**Reading a binding site around a buried-looking glutamate: an antibody Fv against a MoaF-like protein**

The most distinctive residue of this site is a glutamate on a strand, with a tyrosine, a tryptophan and a methionine for neighbours. It offers a negative charge in largely aromatic and greasy surroundings, so a binder has to answer both. The target is a MoaF-like domain-containing protein from Bacillota, and the binder is an antibody Fv made of a heavy chain (VH) and a light chain (VL). Structures and outcomes alike are computed, with a model judging predicted interfaces; nothing here has been measured, and whether any of these designs really binds is unknown.

Target sequence: MTMYEKLNGKQLEVKYETGAHYRMTYLSENELKWEALSEVAEGEATTGTEPYWAYEVAEGIYHIDWIEQDGMTAAQTVDFNKLQATAFLTWGDESERGGRGKILMHGTITVIG

Starting design: VH: EVQLVESGGGVVQPGGSLRLSCAASGFTLSDDNMHWVRQAPGKGLEWVSVIFETLGVAYYADSVKGRFSISRDDSKNSLYLQMNSLRTEDTALYYCAKEEILGVIRGGHSFSYLDVWGQGTTVTVSS VL: QSVLTQPPSASGTPGQRVTISCSGSSSNIGRNYINWYQQLPGTAPKLLIYSNNKRPSGVPDRFSGSKSGTSASLAISGLQSEDEADYYCAASEIIGRQVFGGGTKLTVL

In silico complex, binder last:
Amino acid sequence: MTMYEKLNGKQLEVKYETGAHYRMTYLSENELKWEALSEVAEGEATTGTEPYWAYEVAEGIYHIDWIEQDGMTAAQTVDFNKLQATAFLTWGDESERGGRGKILMHGTITVIG
Amino acid sequence: EVQLVESGGGVVQPGGSLRLSCAASGFTLSDDNMHWVRQAPGKGLEWVSVIFETLGVAYYADSVKGRFSISRDDSKNSLYLQMNSLRTEDTALYYCAKEEILGVIRGGHSFSYLDVWGQGTTVTVSS
Amino acid sequence: QSVLTQPPSASGTPGQRVTISCSGSSSNIGRNYINWYQQLPGTAPKLLIYSNNKRPSGVPDRFSGSKSGTSASLAISGLQSEDEADYYCAASEIIGRQVFGGGTKLTVL
Repeated sequence: MTMYEKLNGKQLEVKYETGAHYRMTYLSENELKWEALSEVAEGEATTGTEPYWAYEVAEGIYHIDWIEQDGMTAAQTVDFNKLQATAFLTWGDESERGGRGKILMHGTITVIG
Repeated sequence: EVQLVESGGGVVQPGGSLRLSCAASGFTLSDDNMHWVRQAPGKGLEWVSVIFETLGVAYYADSVKGRFSISRDDSKNSLYLQMNSLRTEDTALYYCAKEEILGVIRGGHSFSYLDVWGQGTTVTVSS
Repeated sequence: QSVLTQPPSASGTPGQRVTISCSGSSSNIGRNYINWYQQLPGTAPKLLIYSNNKRPSGVPDRFSGSKSGTSASLAISGLQSEDEADYYCAASEIIGRQVFGGGTKLTVL
């Protein structure tokens, strides 16, 4: 079952330990939209539409990847059984290993709709 | 009004254990990231640990990792620090503190500060 | 390096302007926001400046903060005897870790 089929027109809200809170809409089998539900730092984007790649790695557990136009990369695991998510995000940062800043975040999910 | 009150400090020998408590009032402790910060006599502030409101994930300073354990009890609106294998360098005044998150960087960490501090509880580790 | 470096002491006379520096690296000051805490003798720290240069409610406007590159600065104008305290710069690092400077003891002469 694809992520798009799993959500069946519903939205996914994810709240991370950092205070980051997003509403995710899976628009198709290959495009998602994200919207910030928390206050963001000045100059940060509040929404985006991204091509994504996903598959079900185990029953009710999905891995989702996308790359944003500025090169920020997200690798996410969503567990619908535990209602939890883990996200590994990277971005360009020449001072870091491999020229990439990173963060690993844990969060909870809620299916809306 | 928001308050934090620490307790459980005392005098122990090296290798001993103590459990610190931090009682919160005026807010629901599990809604916020909570921290322990310590201050050795005549020294500066040193961050010790955080427990995140989301999933209760915990992180520690390298100097205490593997010896200290942060936890909370939502029914008592309280934060705890279990301190094991204590060393003389752990002698300090221990504060609990509430984090305030002002915003996030989508590809990074949040910016925040510690907005509410308790008065601290003293731990003395001496042989 | 996750160290924020402050001078251990500073001094001034009433009415003067005093500046306290905070030096770090690109990883802890460069892209981060810097906060400042005031610790009066025998009390817990209290937030003085957040987000580099913003004052919480109740903090007098004679306290100001700034950041440039890998350095941050706290300035106190119109120095008063009640400003005698320890001052700490601080930043958030990865995964909620807080980093404090070594502190600056301000003496009002």

Numbering runs sequentially along each chain, not by an antibody scheme. The glutamate is the target's Glu68, beside its Tyr22, Trp34 and Met72. In the starting model, VH Arg106 in CDR-H3 forms a salt bridge with it. Nearby, VH Val104 pairs backbone to backbone with target Glu39 and Ala41. CDR-H2 covers another patch: VH Glu53 forms a salt bridge with target Lys15, while VH Phe52, Thr54 and Leu55 lie over a surface that includes Glu17, His106 and Gly107. VL contributes Ile95, against target Ile103. Each trial below is compared with the template, the best design so far.

Trial 1 makes the substitutions VH Val104Thr/Arg106His, and the result ranks about level with the template, which stays. Thr104 keeps the contacts of Val104 with target Gly19 and Ala20 and its backbone pairing. Arg106 had a salt bridge with target Glu68; His106 has a hydrogen bond to it instead, plus one to Tyr22, and still lies against Trp34 and Met72. Both histidine and arginine are polar enough to answer the glutamate, which may be why little changes.

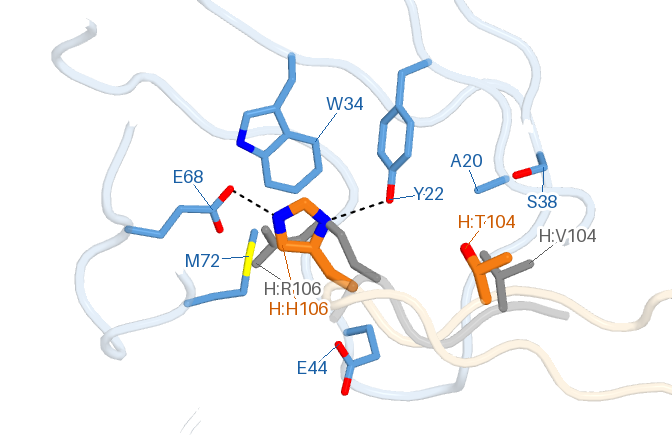
VH Arg106His and Val104Thr, with the old side chains gray, the new ones orange, and target residues including Tyr22, Trp34, Glu68 and Met72 in blue. Each close-up shows one of several predicted models, with close polar atoms joined by dashes; the text follows the consensus of the predictions, so the two can differ.

Trial 2 tests VH Leu55Asn alone, and it ranks worse, so the template is kept. Leu55, in CDR-H2, rests on target Gln84, His106, Gly107 and Thr108. The model cannot place Asn55 with confidence. Asparagine is smaller and more polar than leucine, so it probably gives up nonpolar contact here.

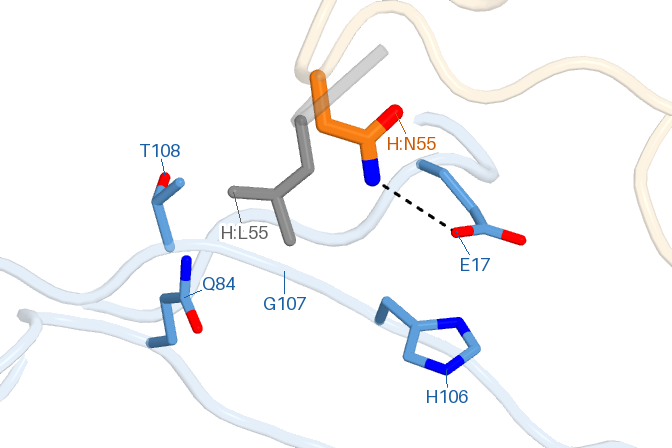
VH Leu55Asn beside target Glu17, Gln84, His106, Gly107 and Thr108.

Trial 3 pairs VH Phe52Leu/Gly103Pro and comes out about even in silico; the template does not change. Leu52 still touches target Glu17, as Phe52 did. Gly103 only grazes target Glu39, whereas Pro103 also reaches Val40 and Ala41. Elsewhere, Arg106 gains a salt bridge with target Asp70 but loses Trp34, and VL Ile95 loses Ile103. These gains and losses may offset each other.

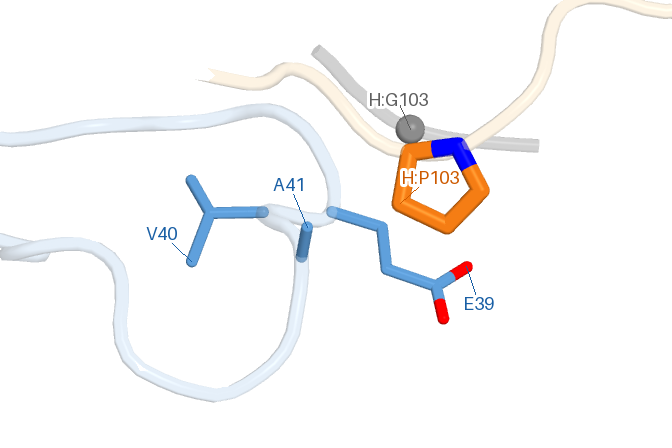
VH Gly103Pro near target Glu39, Val40 and Ala41.

Trial 4 combines VH Thr54Gln/Val57Ala, which is expected to hurt binding, and the template stands. Thr54 sits against target Tyr16, Glu17 and Gly107, while Val57 has only slight contact with Glu17. Neither replacement gets a dependable placement. One is longer than the original and the other shorter, so a poorer fit is plausible, but the pair cannot show which matters more.

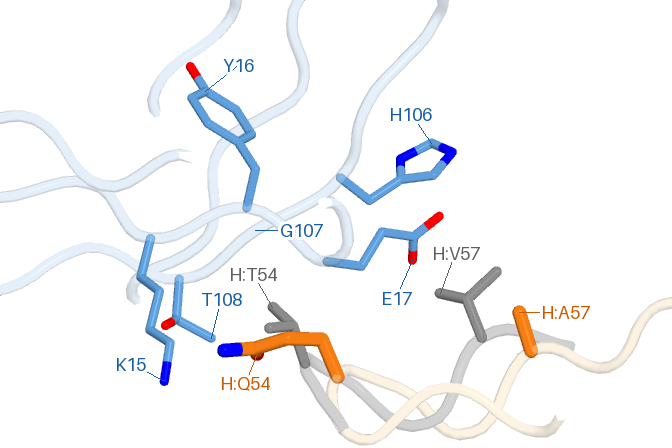
VH Thr54Gln and Val57Ala facing target Lys15, Tyr16, Glu17, His106, Gly107 and Thr108.

Trial 5 brings in VH Phe52Arg/Arg106Asp, and this pair underperforms the template in silico, so it is not carried forward. Arg106 holds the salt bridge with target Glu68 and lies against Tyr22, Trp34 and Met72. Asp106 would set a negative charge near another negative charge, a likely handicap. Neither new side chain is placed reliably, and the share due to Arg52 stays unknown.

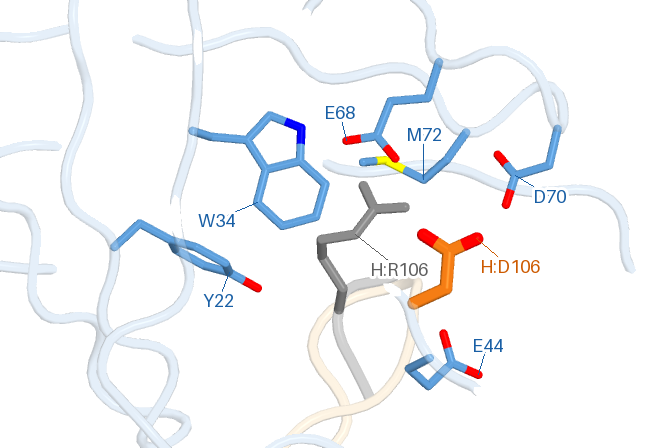
VH Arg106Asp among target Tyr22, Trp34, Glu44, Glu68, Asp70 and Met72.

Trial 6 joins VH Val57His/Gly108Leu and ranks about the same, leaving the template in place. On paper both positions gain: His57 has a hydrogen bond to target Glu17 and touches His106, and Leu108 covers Leu89 and Trp91 where Gly108 barely met Ile103. The contacts do not explain why these additions bring no predicted benefit.

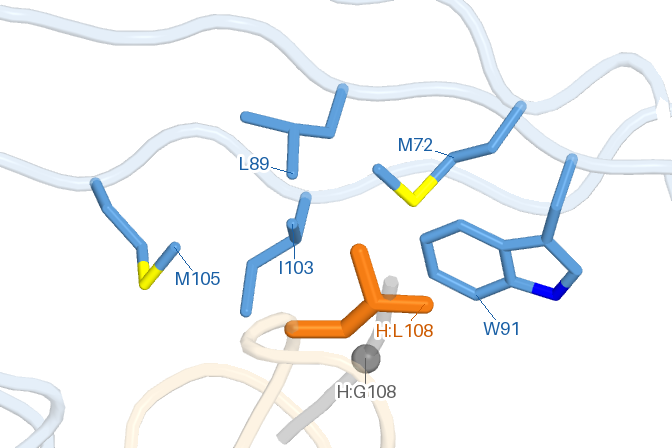
VH Gly108Leu by target Met72, Leu89, Trp91, Ile103 and Met105.

Trial 7 takes VH Ile101Pro/Gly103Val, with no clear predicted change, and the template remains. Ile101 has only light contact with target Thr18 and Gly19, and Pro101 has no lasting one. Val103, by contrast, reaches target Glu39, Val40 and Ala41, where glycine scarcely touched Glu39. A small loss and a small gain may balance.

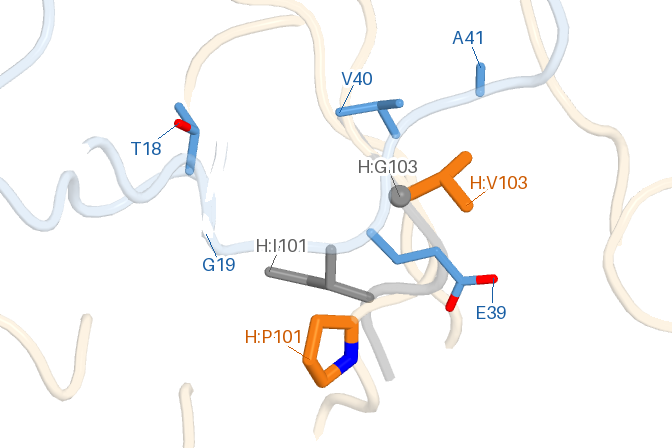
VH Gly103Val and Ile101Pro near target Thr18, Gly19, Glu39, Val40 and Ala41.

Trial 8 makes one substitution, VH Gly107Arg, and it ranks better, becoming the new template. Gly107, in CDR-H3, only brushes target Met72, Leu89, Trp91 and Ile103. Arg107 lies against Trp91. Glycine has no side chain to offer, so the likely gain is the reach of a long one across an aromatic surface. As the only change, Arg107 can take the credit within the model.

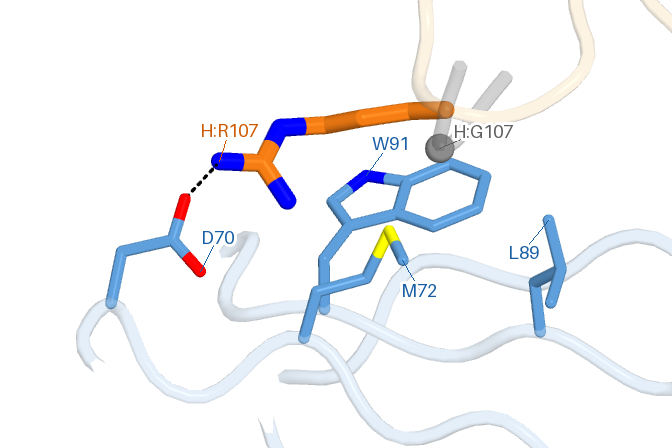
VH Gly107Arg beside target Asp70, Met72, Leu89 and Trp91.

Trial 9 applies VH Tyr59Phe/Ile101Thr to that template and ranks far worse, so both are dropped. Tyr59, in CDR-H2, has a hydrogen bond to target Glu17, and Ile101 touches Gly19. Neither new residue is placed with confidence. Phenylalanine lacks tyrosine's hydroxyl and cannot replace that hydrogen bond, which may contribute, though the two changes are not separated.

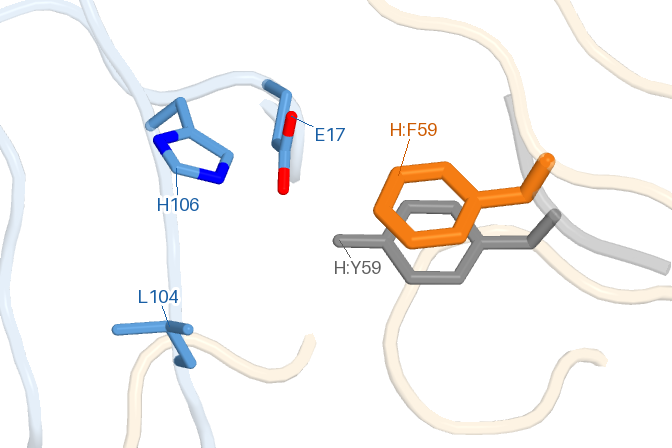
VH Tyr59Phe near target Glu17, Leu104 and His106.

Trial 10 tries VH Asn33Arg, and binding is predicted to be far weaker; the template is unchanged. Asn33, in CDR-H1, hardly meets target Glu17. An arginine might seem a natural partner for that glutamate, yet the model finds no trustworthy position for it. Its greater bulk may be hard to accommodate, but the contacts alone do not settle the reason.

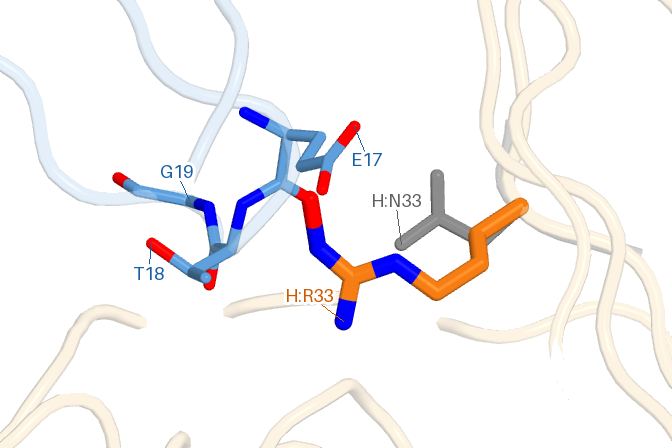
VH Asn33Arg near target Glu17, Thr18 and Gly19.

Trial 11 spans both chains with VH Val57Ile/VL Ile95Tyr, and it outperforms the template in silico, so both are carried forward. Ile57 keeps the contact of Val57 with target His106. Tyr95 stays against Ile103, as Ile95 did, and its side chain adds a hydrogen bond to the backbone of Leu104. That added polar contact may help, though the trial does not isolate it.

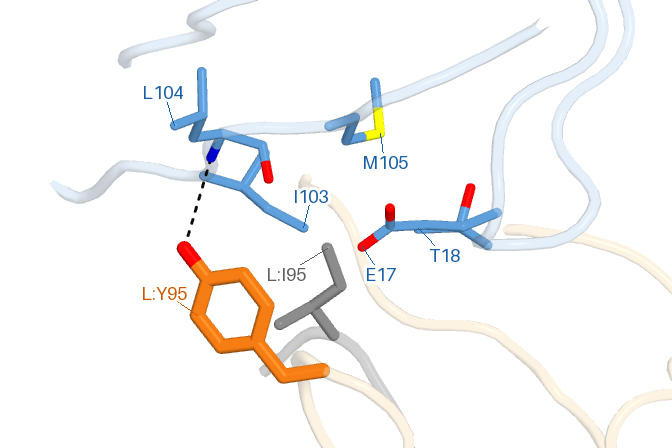
VL Ile95Tyr with target Glu17, Thr18, Ile103, Leu104 and Met105.

Trial 12 introduces VH Thr54Val/Gly103Ala and is expected to help; the pair joins the template. Val54 keeps target Tyr16, Glu17 and Gly107 and adds Lys15. Ala103 extends the faint touch on Glu39 to Val40 and Ala41. Both replacements add a little nonpolar surface, a plausible source of the gain, but how it divides between them is unknown.

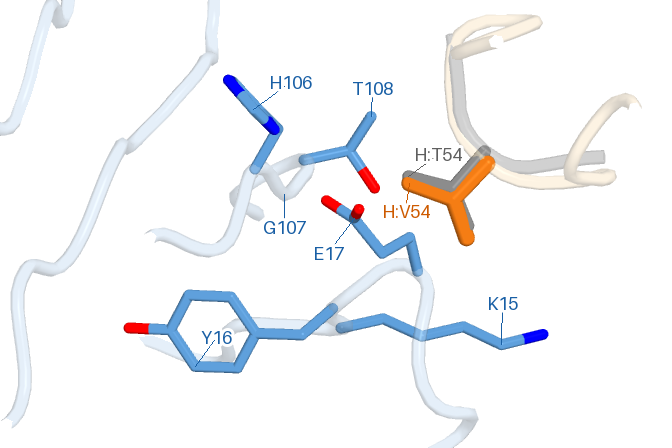
VH Thr54Val near target Lys15, Tyr16, Glu17, His106, Gly107 and Thr108.

Trial 13 sets VH Phe52Leu/Ile105Asn on the template and ranks better again, so both are kept. Leu52 still meets target Glu17, and Asn105 still meets Glu44, as Ile105 did. Ile57 gains Glu17, while Ala103 loses Ala41. A polar residue may suit the surroundings of Glu44 better than a greasy one, but the contacts hardly change and give no firm explanation.

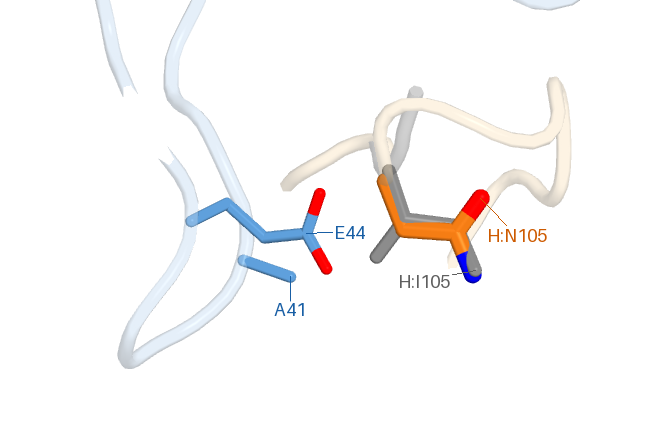
VH Ile105Asn near target Ala41 and Glu44.

Trial 14 puts VH Leu55Gly/Arg107Asn together and ranks far worse, so the template holds. Leu55 covers target Gln84, Gly107 and Thr108; Gly55 has no steady contact. Arg107 spans Met72 and Trp91, and the shorter Asn107 keeps only Trp91. Arg106 also loses its backbone hydrogen bond to Glu44. Lost side-chain reach is a reasonable suspect, shared between the two positions.

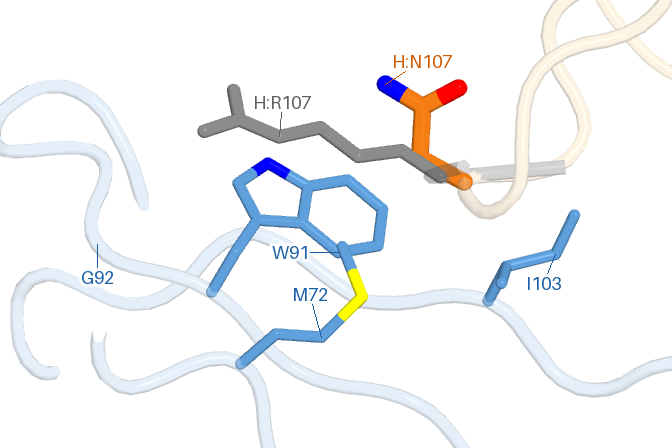
VH Arg107Asn by target Met72, Trp91, Gly92 and Ile103.

Trial 15 changes VH Leu52Tyr/Tyr59Phe and ranks worse, so the template is retained. Tyr52 still lies on target Glu17, but Phe59 has no steady contact, whereas Tyr59 has a hydrogen bond to that glutamate. The lost hydrogen bond is a likely factor, though Tyr52 could also play a part.

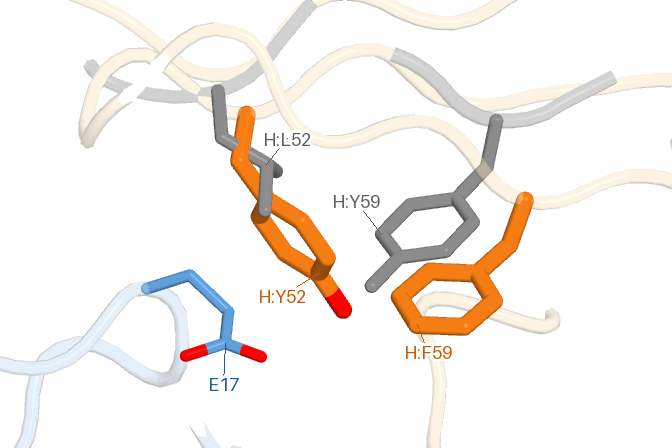
VH Leu52Tyr and Tyr59Phe around target Glu17.

The overall best is therefore the template set in trial 13, which ranks far better than the starting design and has a confidently predicted interface. It carries VH Phe52Leu, Thr54Val, Val57Ile, Gly103Ala, Ile105Asn and Gly107Arg, and VL Ile95Tyr.

Final design: VH: EVQLVESGGGVVQPGGSLRLSCAASGFTLSDDNMHWVRQAPGKGLEWVSVILEVLGIAYYADSVKGRFSISRDDSKNSLYLQMNSLRTEDTALYYCAKEEILAVNRRGHSFSYLDVWGQGTTVTVSS VL: QSVLTQPPSASGTPGQRVTISCSGSSSNIGRNYINWYQQLPGTAPKLLIYSNNKRPSGVPDRFSGSKSGTSASLAISGLQSEDEADYYCAASEIYGRQVFGGGTKLTVL

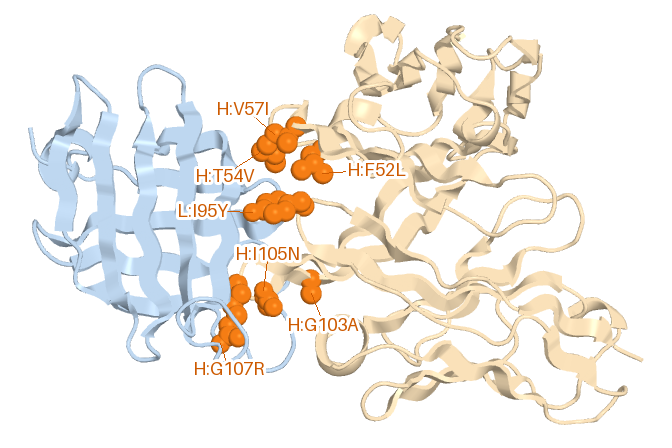
The whole final complex, with the target pale blue, the binder pale orange, and the side chains that differ from the start shown as orange spheres.

What does this target want from a binder? The predictions favor a positive side chain at VH 106 to meet target Glu68; histidine is tolerated beside Thr104, while aspartate did poorly alongside Arg52. At VH 107, a long arginine over Trp91 is the best-supported gain, since it was tested alone. VH 55 should stay a leucine: asparagine alone ranks worse, and glycine fails in company. VH 59 should keep tyrosine's hydroxyl for Glu17, as both pairs containing phenylalanine fall short.

Around these, the favored pairs suggest compact nonpolar residues at VH 52, 54 and 57, a small alanine at VH 103, asparagine at VH 105 and tyrosine at VL 95, though none of these was isolated. At VH 103, proline and valine also gain contacts without a better rank, so added contact alone is no guarantee. Best avoided are arginine at VH 33 and, more tentatively, the Gln54 and Ala57 pairing.